A phenylalanine on a helix, next to the edge of a β-strand, marked the site on the target, a xylose isomerase-like TIM barrel domain-containing protein from a Nitrospirota bacterium. All structures and binding outcomes described here were predicted, not measured.

Target sequence: MVSPHVHVPYIKIGEYFSFIKENRINLEIYLSSNSLDSLRDNDIKELKKRLDYKPSLSLHAPFMDLSPGAVDNKIRNVTMERFSQVFEIAEILNPKVIVFHSGYEKWKYAKRVDIWLEESLEFKVDDGKTWF

Starting 65-residue minibinder: SNPPEFYLRATVVFSEDGETVIRRLKESEEPITLEEAERRIEEELREQGIDPEKVEVYGLEPDLR

Structure prediction before any mutation:
């Protein structure tokens, strides 16, 4: 039996919480840049407590206007700063995977993928992957 | 109000010969119930010869606001 992770924006979890808990929904929690900016110190720990049915979790990193493979180094640095915020949240929630949009389009970056991967070490460029 | 519905935009992750395989499933053009989405995912996996018990499924998107 499949038990899909449902993509839910972090700011919408409260609105859907009864559905989530009653159906024991596994979550892919979307952490938009606005969501990350809205977080207060204990918000993620409180969320973990509320998810007491022990769902399988994944996170989705922000992607709008971000690009980890950007040629522009300022865009790349901002992107990595946002990803670091997601990693901090992952330390609390222990997701199975973190999904990233690479910002990589095959037609834009085909020749640069090998160089980027070597310098990034463990970063996968498909539909996103978990790393520790 | 009504039970939430979802666009089926699922990505399936499984292991094949020690390698991680990522596959996109057919999308739905209209929103469907959670139960219908689960049924379609299992049906497509079996049509492709993939054991539904051995996969992780991600990316189901709710339609309700």
């Amino acid at each position: 039996m499949v038990s899909p992770h449902v993509h839910v924006p972090y700011i919408k979890i409260g609105e859907y919480f009864s559905f989530i808990k009653e159906n024991r929904i596994n979550l892919e929690i979307y952490l938009s840049s606005n969501s990350l900016d809205s977080l207060r110190d204990n918000d993620i720990k409180e969320l973990k407590k509320r998810l007491d049915y022990k769902p399988s979790l994944s996170l989705h990193a922000p992607f709008m206007d971000l690009s980890p493979g950007a040629v522009d180094n300022k865009i790349r640095n901002v992107t990595m700063e946002r990803f670091s915020q997601v990693f901090e949240i992952a330390e609390i929630l222990n997701p199975k995977v973190i999904v990233f949009h690479s910002g990589y389009e095959k037609w834009k970056y085909a020749k640069r993928v090998d160089i980027w991967l070597e310098e990034s070490l463990e970063f996968k460029v498909d539909d996103g992957k978990t790393w520790f | 109000s009504n039970p939430p519905e979802f666009y089926l935009r699922a990505t399936v992750v499984f292991s094949e010969d020690g390698e991680t395989v990522i596959r996109r499933l057919k999308e739905s053009e209209e929103p469907i119930t959670l139960e219908e989405a689960e049924r379609r995912i299992e049906e497509e996996l079996r049509e492709q010869g993939i054991d539904p018990e051995k996969v992780e499924v991600y990316g189901l998107e709710p339609d309700l606001r």

That phenylalanine, target F19, lay against binder P4 and F6. Binder V57, G59 and L60 formed backbone hydrogen bonds along the target strand at H5 and H7, while the binder's helix covered target M1, V2 and P4. Each mutant was made from, and compared with, the best design so far.

## Mutant 1

F6->Y was predicted to hurt binding. Binder F6 had rested against target V6 and F19, but with tyrosine no reliable complex was found. The added hydroxyl may have suited this nonpolar patch poorly.

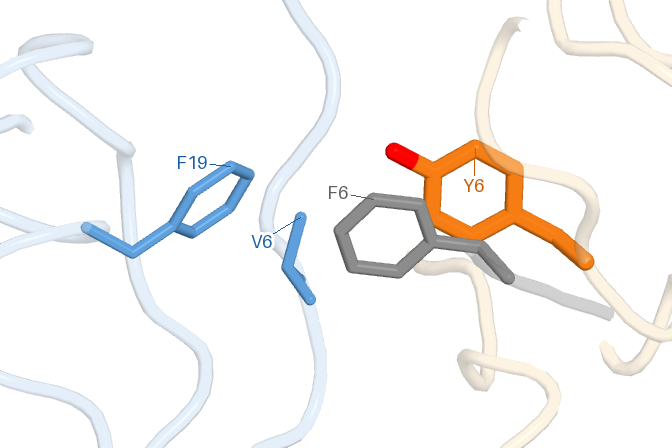
F6->Y beside target V6 and F19, with the old side chain gray, the new one orange and target residues blue. Throughout, dashed lines are the polar contacts of just the one model drawn; the discussion ignores those that don't recur across predictions.

## Mutant 2

With P52->Y, L60->F and L64->I, predicted affinity was compromised. Binder P52 had grazed target V2, L60 had contacted target P4 and V6, and L64 had met target Y16. The mutant could not be placed with confidence. A ring at position 60 may have crowded the paired strands, but that change was not isolated.

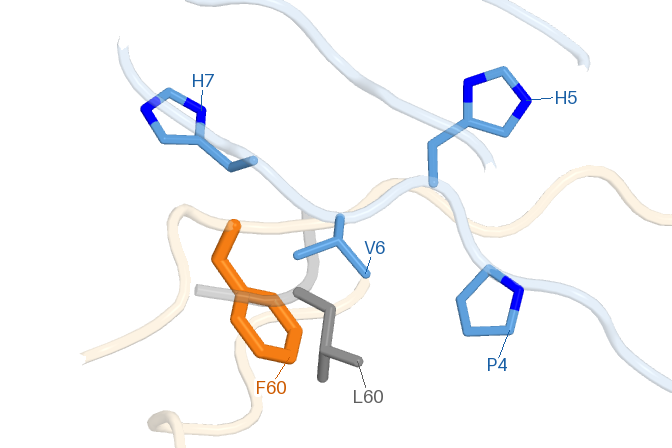
L60->F laid onto the earlier pose, with target P4, H5, V6 and H7.

## Mutant 3

When L60->I was introduced, the modelled complex was about as tight as before. Isoleucine, nonpolar and the same size as leucine, preserved the packing against target P4 and V6 and the backbone bonds to H5 and H7. Binder L64 also reached target K12, but the change was not kept.

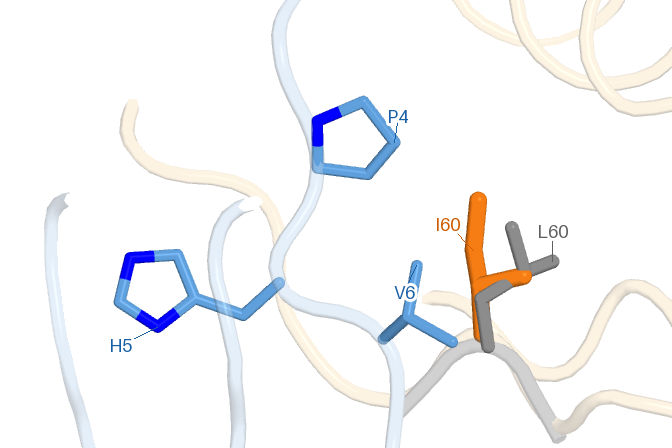
L60->I beside target P4, H5 and V6.

## Mutant 4

Once F6->Y, E53->R and L60->Q were made, predicted recognition of the target deteriorated. No dependable pose emerged. Binder E53 had only brushed target M1, whereas the other two changes put polar groups where the binder had covered target V6. Since F6->Y was unfavorable alone, it could have been enough here.

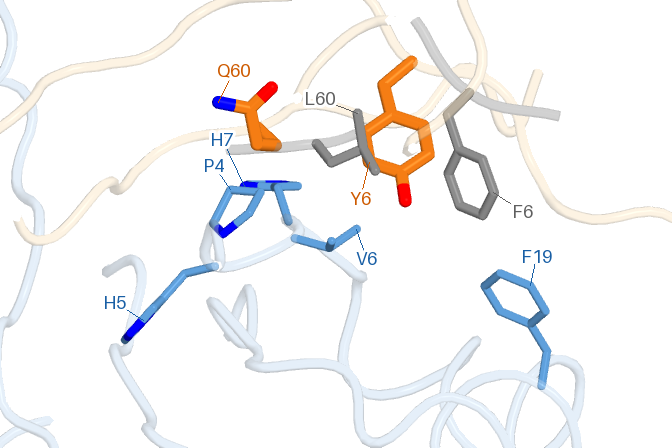
L60->Q and F6->Y with target P4, H5, V6, H7 and F19.

## Mutant 5

V57->I, L60->K and E61->D seemed to hurt modelled binding. Binder V57 and L60 had paired with the target strand and together covered target V2, P4 and V6, while E61 had scarcely reached target H7. The mutant's placement was uncertain, possibly because lysine brought a charge into nonpolar packing.

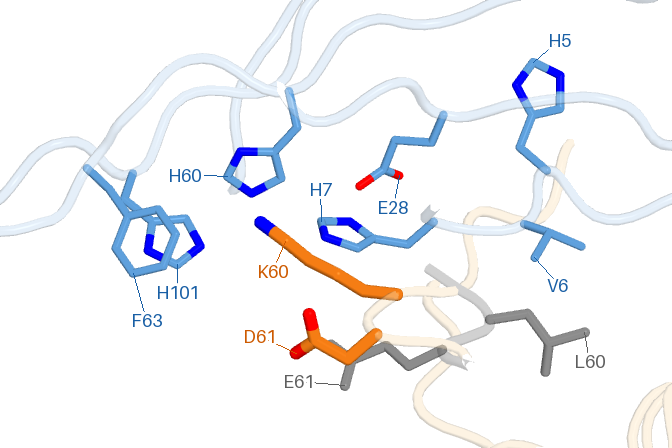
L60->K and E61->D laid onto the earlier pose, near target H5, V6, H7 and E28.

## Mutant 6

For Y58->F, computed affinity was essentially unaltered. Phenylalanine lay against target H5, S58 and V97 as tyrosine had, suggesting that the hydroxyl was dispensable. Binder E56 gained packing against target K96, and binder E42 lost it against target M1. The change was not retained.

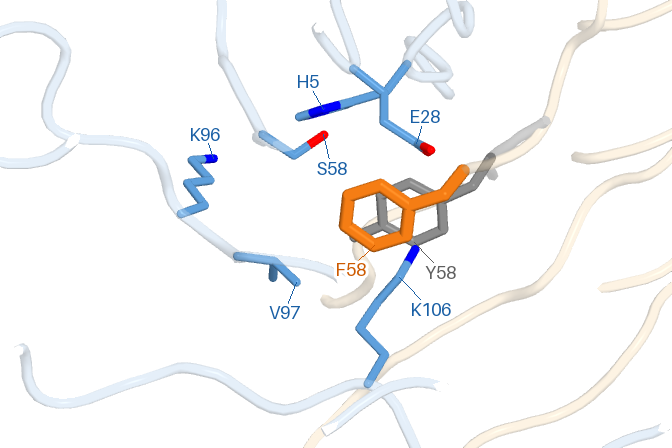
Y58->F among target H5, S58, K96 and V97.

## Mutant 7

When F6->E, E53->Q and L64->H were introduced, the complex was predicted to be about equally tight. None of the new residues held a steady contact, so their predecessors' packing against target V6, F19 and Y16 was lost. The binder shifted, however, bringing its P4, E5 and Y7 onto target Y16, F19 and V6, respectively, which may have compensated. The starting design was kept.

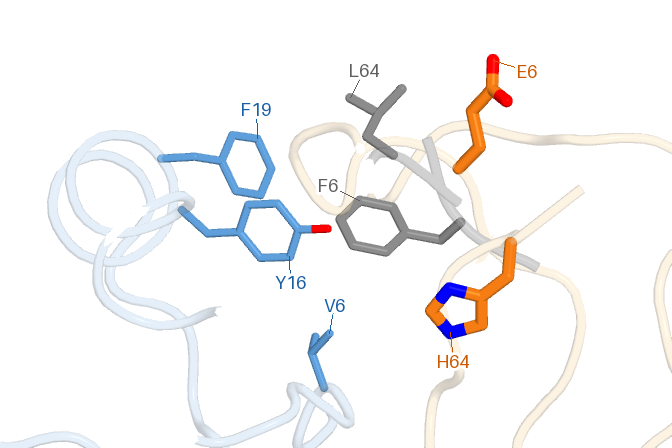
F6->E and L64->H with target V6, Y16 and F19.

## Mutant 8

With F6->L, predicted recognition continued much as before. The smaller leucine left target F19 and only skimmed V6. In a shifted pose, binder P3, P4 and P62 met target F19, Y16 and H7, respectively, while binder E42 left target M1. Other residues apparently could stand in for the ring, but the change was not adopted.

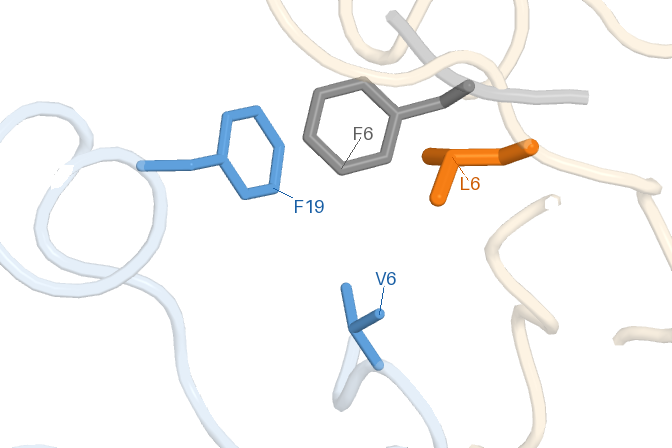
F6->L beside target V6 and F19.

## Mutant 9

F6->W with E42->K appeared to hurt predicted binding. No credible complex resulted. Tryptophan may have been too bulky for target V6 and F19, or lysine may have failed to replace the hydrogen bond from binder E42 to the target V2 backbone.

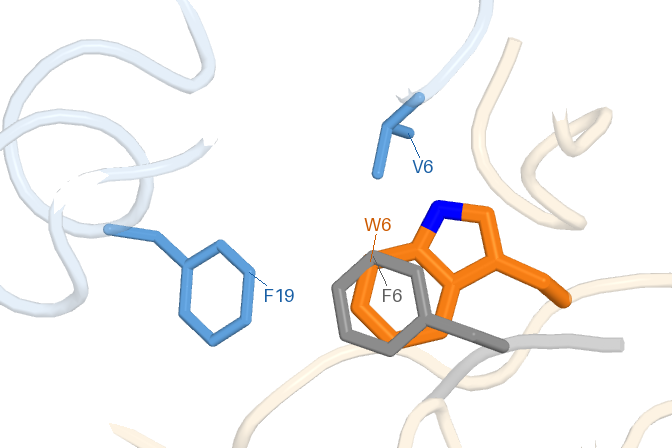
F6->W beside target V6 and F19.

## Mutant 10

Computed affinity fell with E38->D and R65->I. Binder E38 had leaned on target V2 and P4, whereas R65 had no stable partner. The mutant lacked a trustworthy pose, perhaps because the shorter aspartate offered less hydrocarbon to those nonpolar residues.

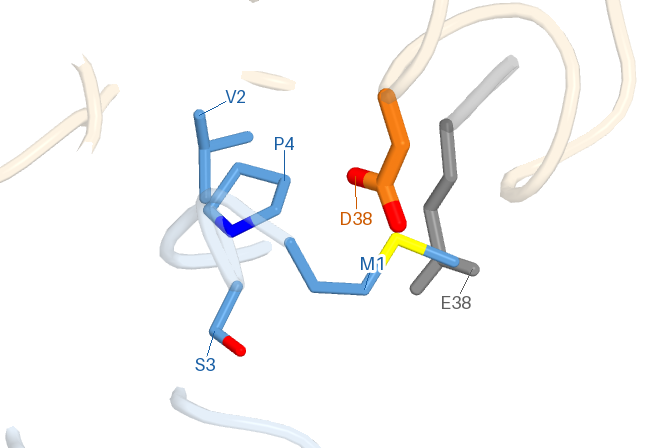
E38->D beside target M1, V2, S3 and P4.

## Mutant 11

When E42->D was introduced, the modelled complex was far tighter. Aspartate kept glutamate's contact with target M1 but lost both the packing and the hydrogen bond at V2. The binder moved, so that its P3 reached target F19, its L64 reached target K12, and its E38 left target V2. The shorter side chain may have allowed better seating, although the local contacts did not explain so large a gain. This became the best design so far.

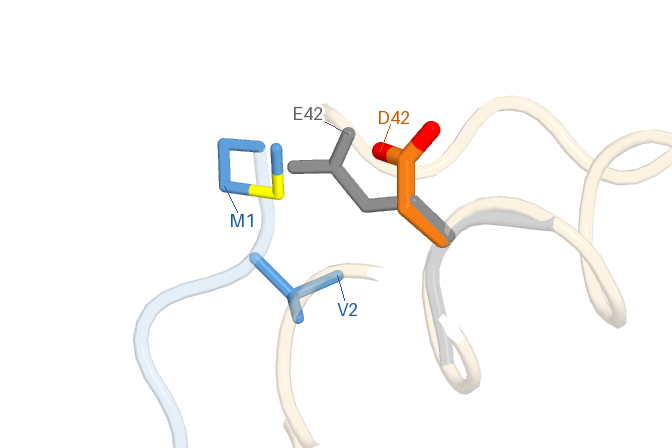
E42->D with target M1 and V2, the old binder laid onto the new pose.

## Mutant 12

After R24->Q, P62->D and L64->I, predicted recognition deteriorated sharply. Binder R24 had lacked a steady partner at this stage, but P62 had touched target V6, and L64 target K12 and Y16. The mutant could not be reliably positioned. Added charge or altered branching in that loop may have spoiled its packing.

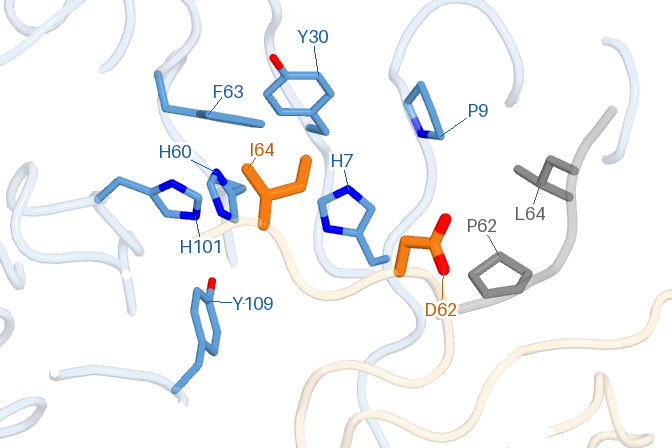
L64->I and P62->D laid onto the earlier pose, near target H7, P9 and Y30.

## Mutant 13

T33->S, L45->V and E56->D were predicted to help binding. Binder position 33 still had no steady contact, position 45 lost a marginal one with target V2, and D56 preserved the salt bridge to target K96. The pose shifted, and binder D42 gained a hydrogen bond to the target V2 backbone. That bond may have contributed, though no single change could be credited. All three were carried forward.

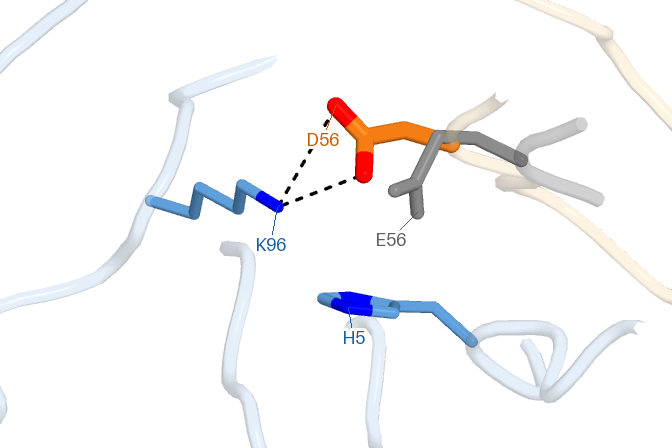
E56->D beside target H5 and K96.

## Mutant 14

For L60->S, predicted affinity was severely compromised. Leucine had covered target P4 and V6 and made backbone bonds with H5 and H7; serine merely brushed H7 and E28. As the pose shifted, binder I41 gained target P4, but binder D42 and G59 lost their hydrogen bonds to target V2 and E28, and binder L34 left target N23. A substantial nonpolar side chain at position 60 probably held the backbone pairing in place.

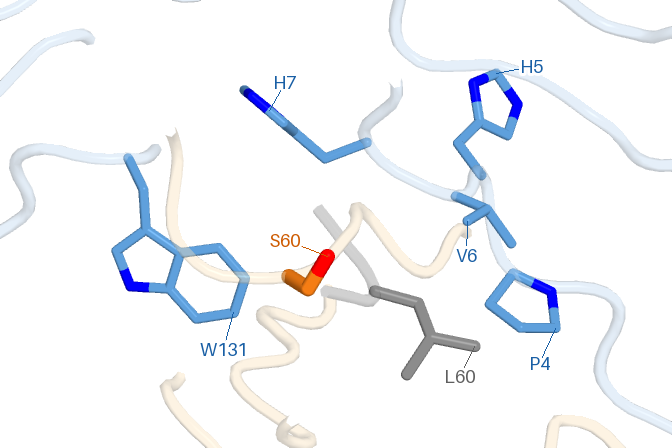
L60->S with target P4, H5, V6, H7 and W131.

## Mutant 15

When R24->S and I41->M were introduced, the computed complex was much weaker. Binder R24 had lain against target L121, and binder I41 against target V2. No convincing pose remained. Serine's short reach or the loss of isoleucine's branched shape could each have been responsible.

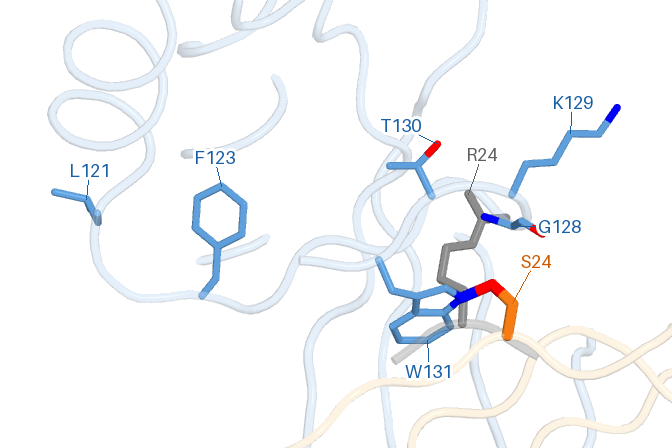
R24->S near target L121, K129, T130 and W131.

## Mutant 16

With E27->Y, L34->Y and Y58->A, modelled recognition worsened greatly. Binder E27 had no lasting contact, but L34 had met target F19 and N23, and Y58 had covered target H5, S58 and V97. The mutant's binding mode was unresolved. Losing the ring at 58 was a plausible cause, as was crowding at 34.

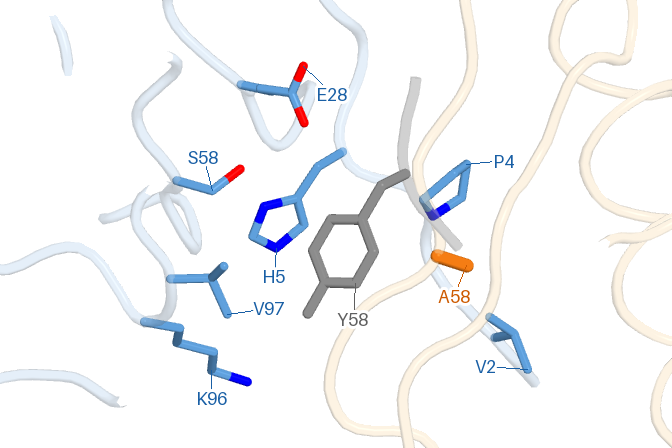
Y58->A among target H5, E28, S58 and V97.

## Mutant 17

P3->E with E38->I seemed to help predicted binding. Binder E3 touched target F19 as proline had, while I38 kept the contact with target P4 and added M1, a plausible match for a nonpolar side chain. Elsewhere, binder F14 and E44 gained packing against target W131, and binder R24 formed a backbone bond with it. Neither change was tested alone, and both were kept.

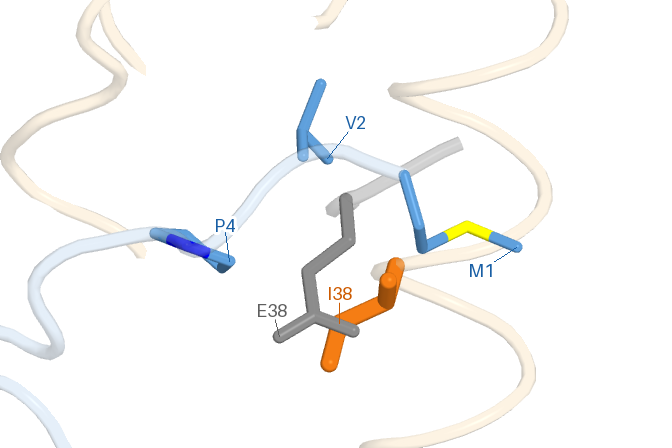
E38->I beside target M1, V2 and P4.

## What the predictions favored

Mutant 17 was the best design overall, carrying P3->E, T33->S, E38->I, E42->D, L45->V and E56->D. It was predicted to bind far better than the starting design, with a confidently modelled interface.

Final sequence: SNEPEFYLRATVVFSEDGETVIRRLKESEEPISLEEAIRRIDEEVREQGIDPEKVDVYGLEPDLR

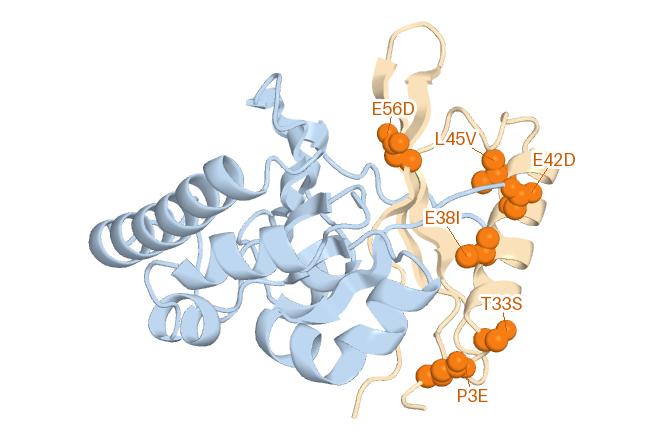
The final complex, with the target pale blue, the binder pale orange and side chains that differ from the start as orange spheres.

The predictions favored backbone pairing of binder residues 57, 59 and 60 with target H5 and H7, supported by leucine or isoleucine at 60, an aromatic ring at 58, and an acid at 56 facing target K96. Against the target's first residues, they preferred aspartate to glutamate at binder position 42 and, less certainly, isoleucine at 38. Binder P4, F6, L34, P62 and L64 supplied nonpolar cover for target V6, Y16 and F19, although the ring at 6 was replaceable. Binder V12, F14, residues 22 to 26 and E44 engaged the target segment around W131, a region the changes probed little.

The clearest binder residues to avoid were serine at 60 and tyrosine at 6, each of which lowered predicted affinity alone. Phenylalanine, glutamine or lysine at 60, alanine at 58, lysine at 42 and tryptophan at 6 were also suspect, but appeared only alongside other changes.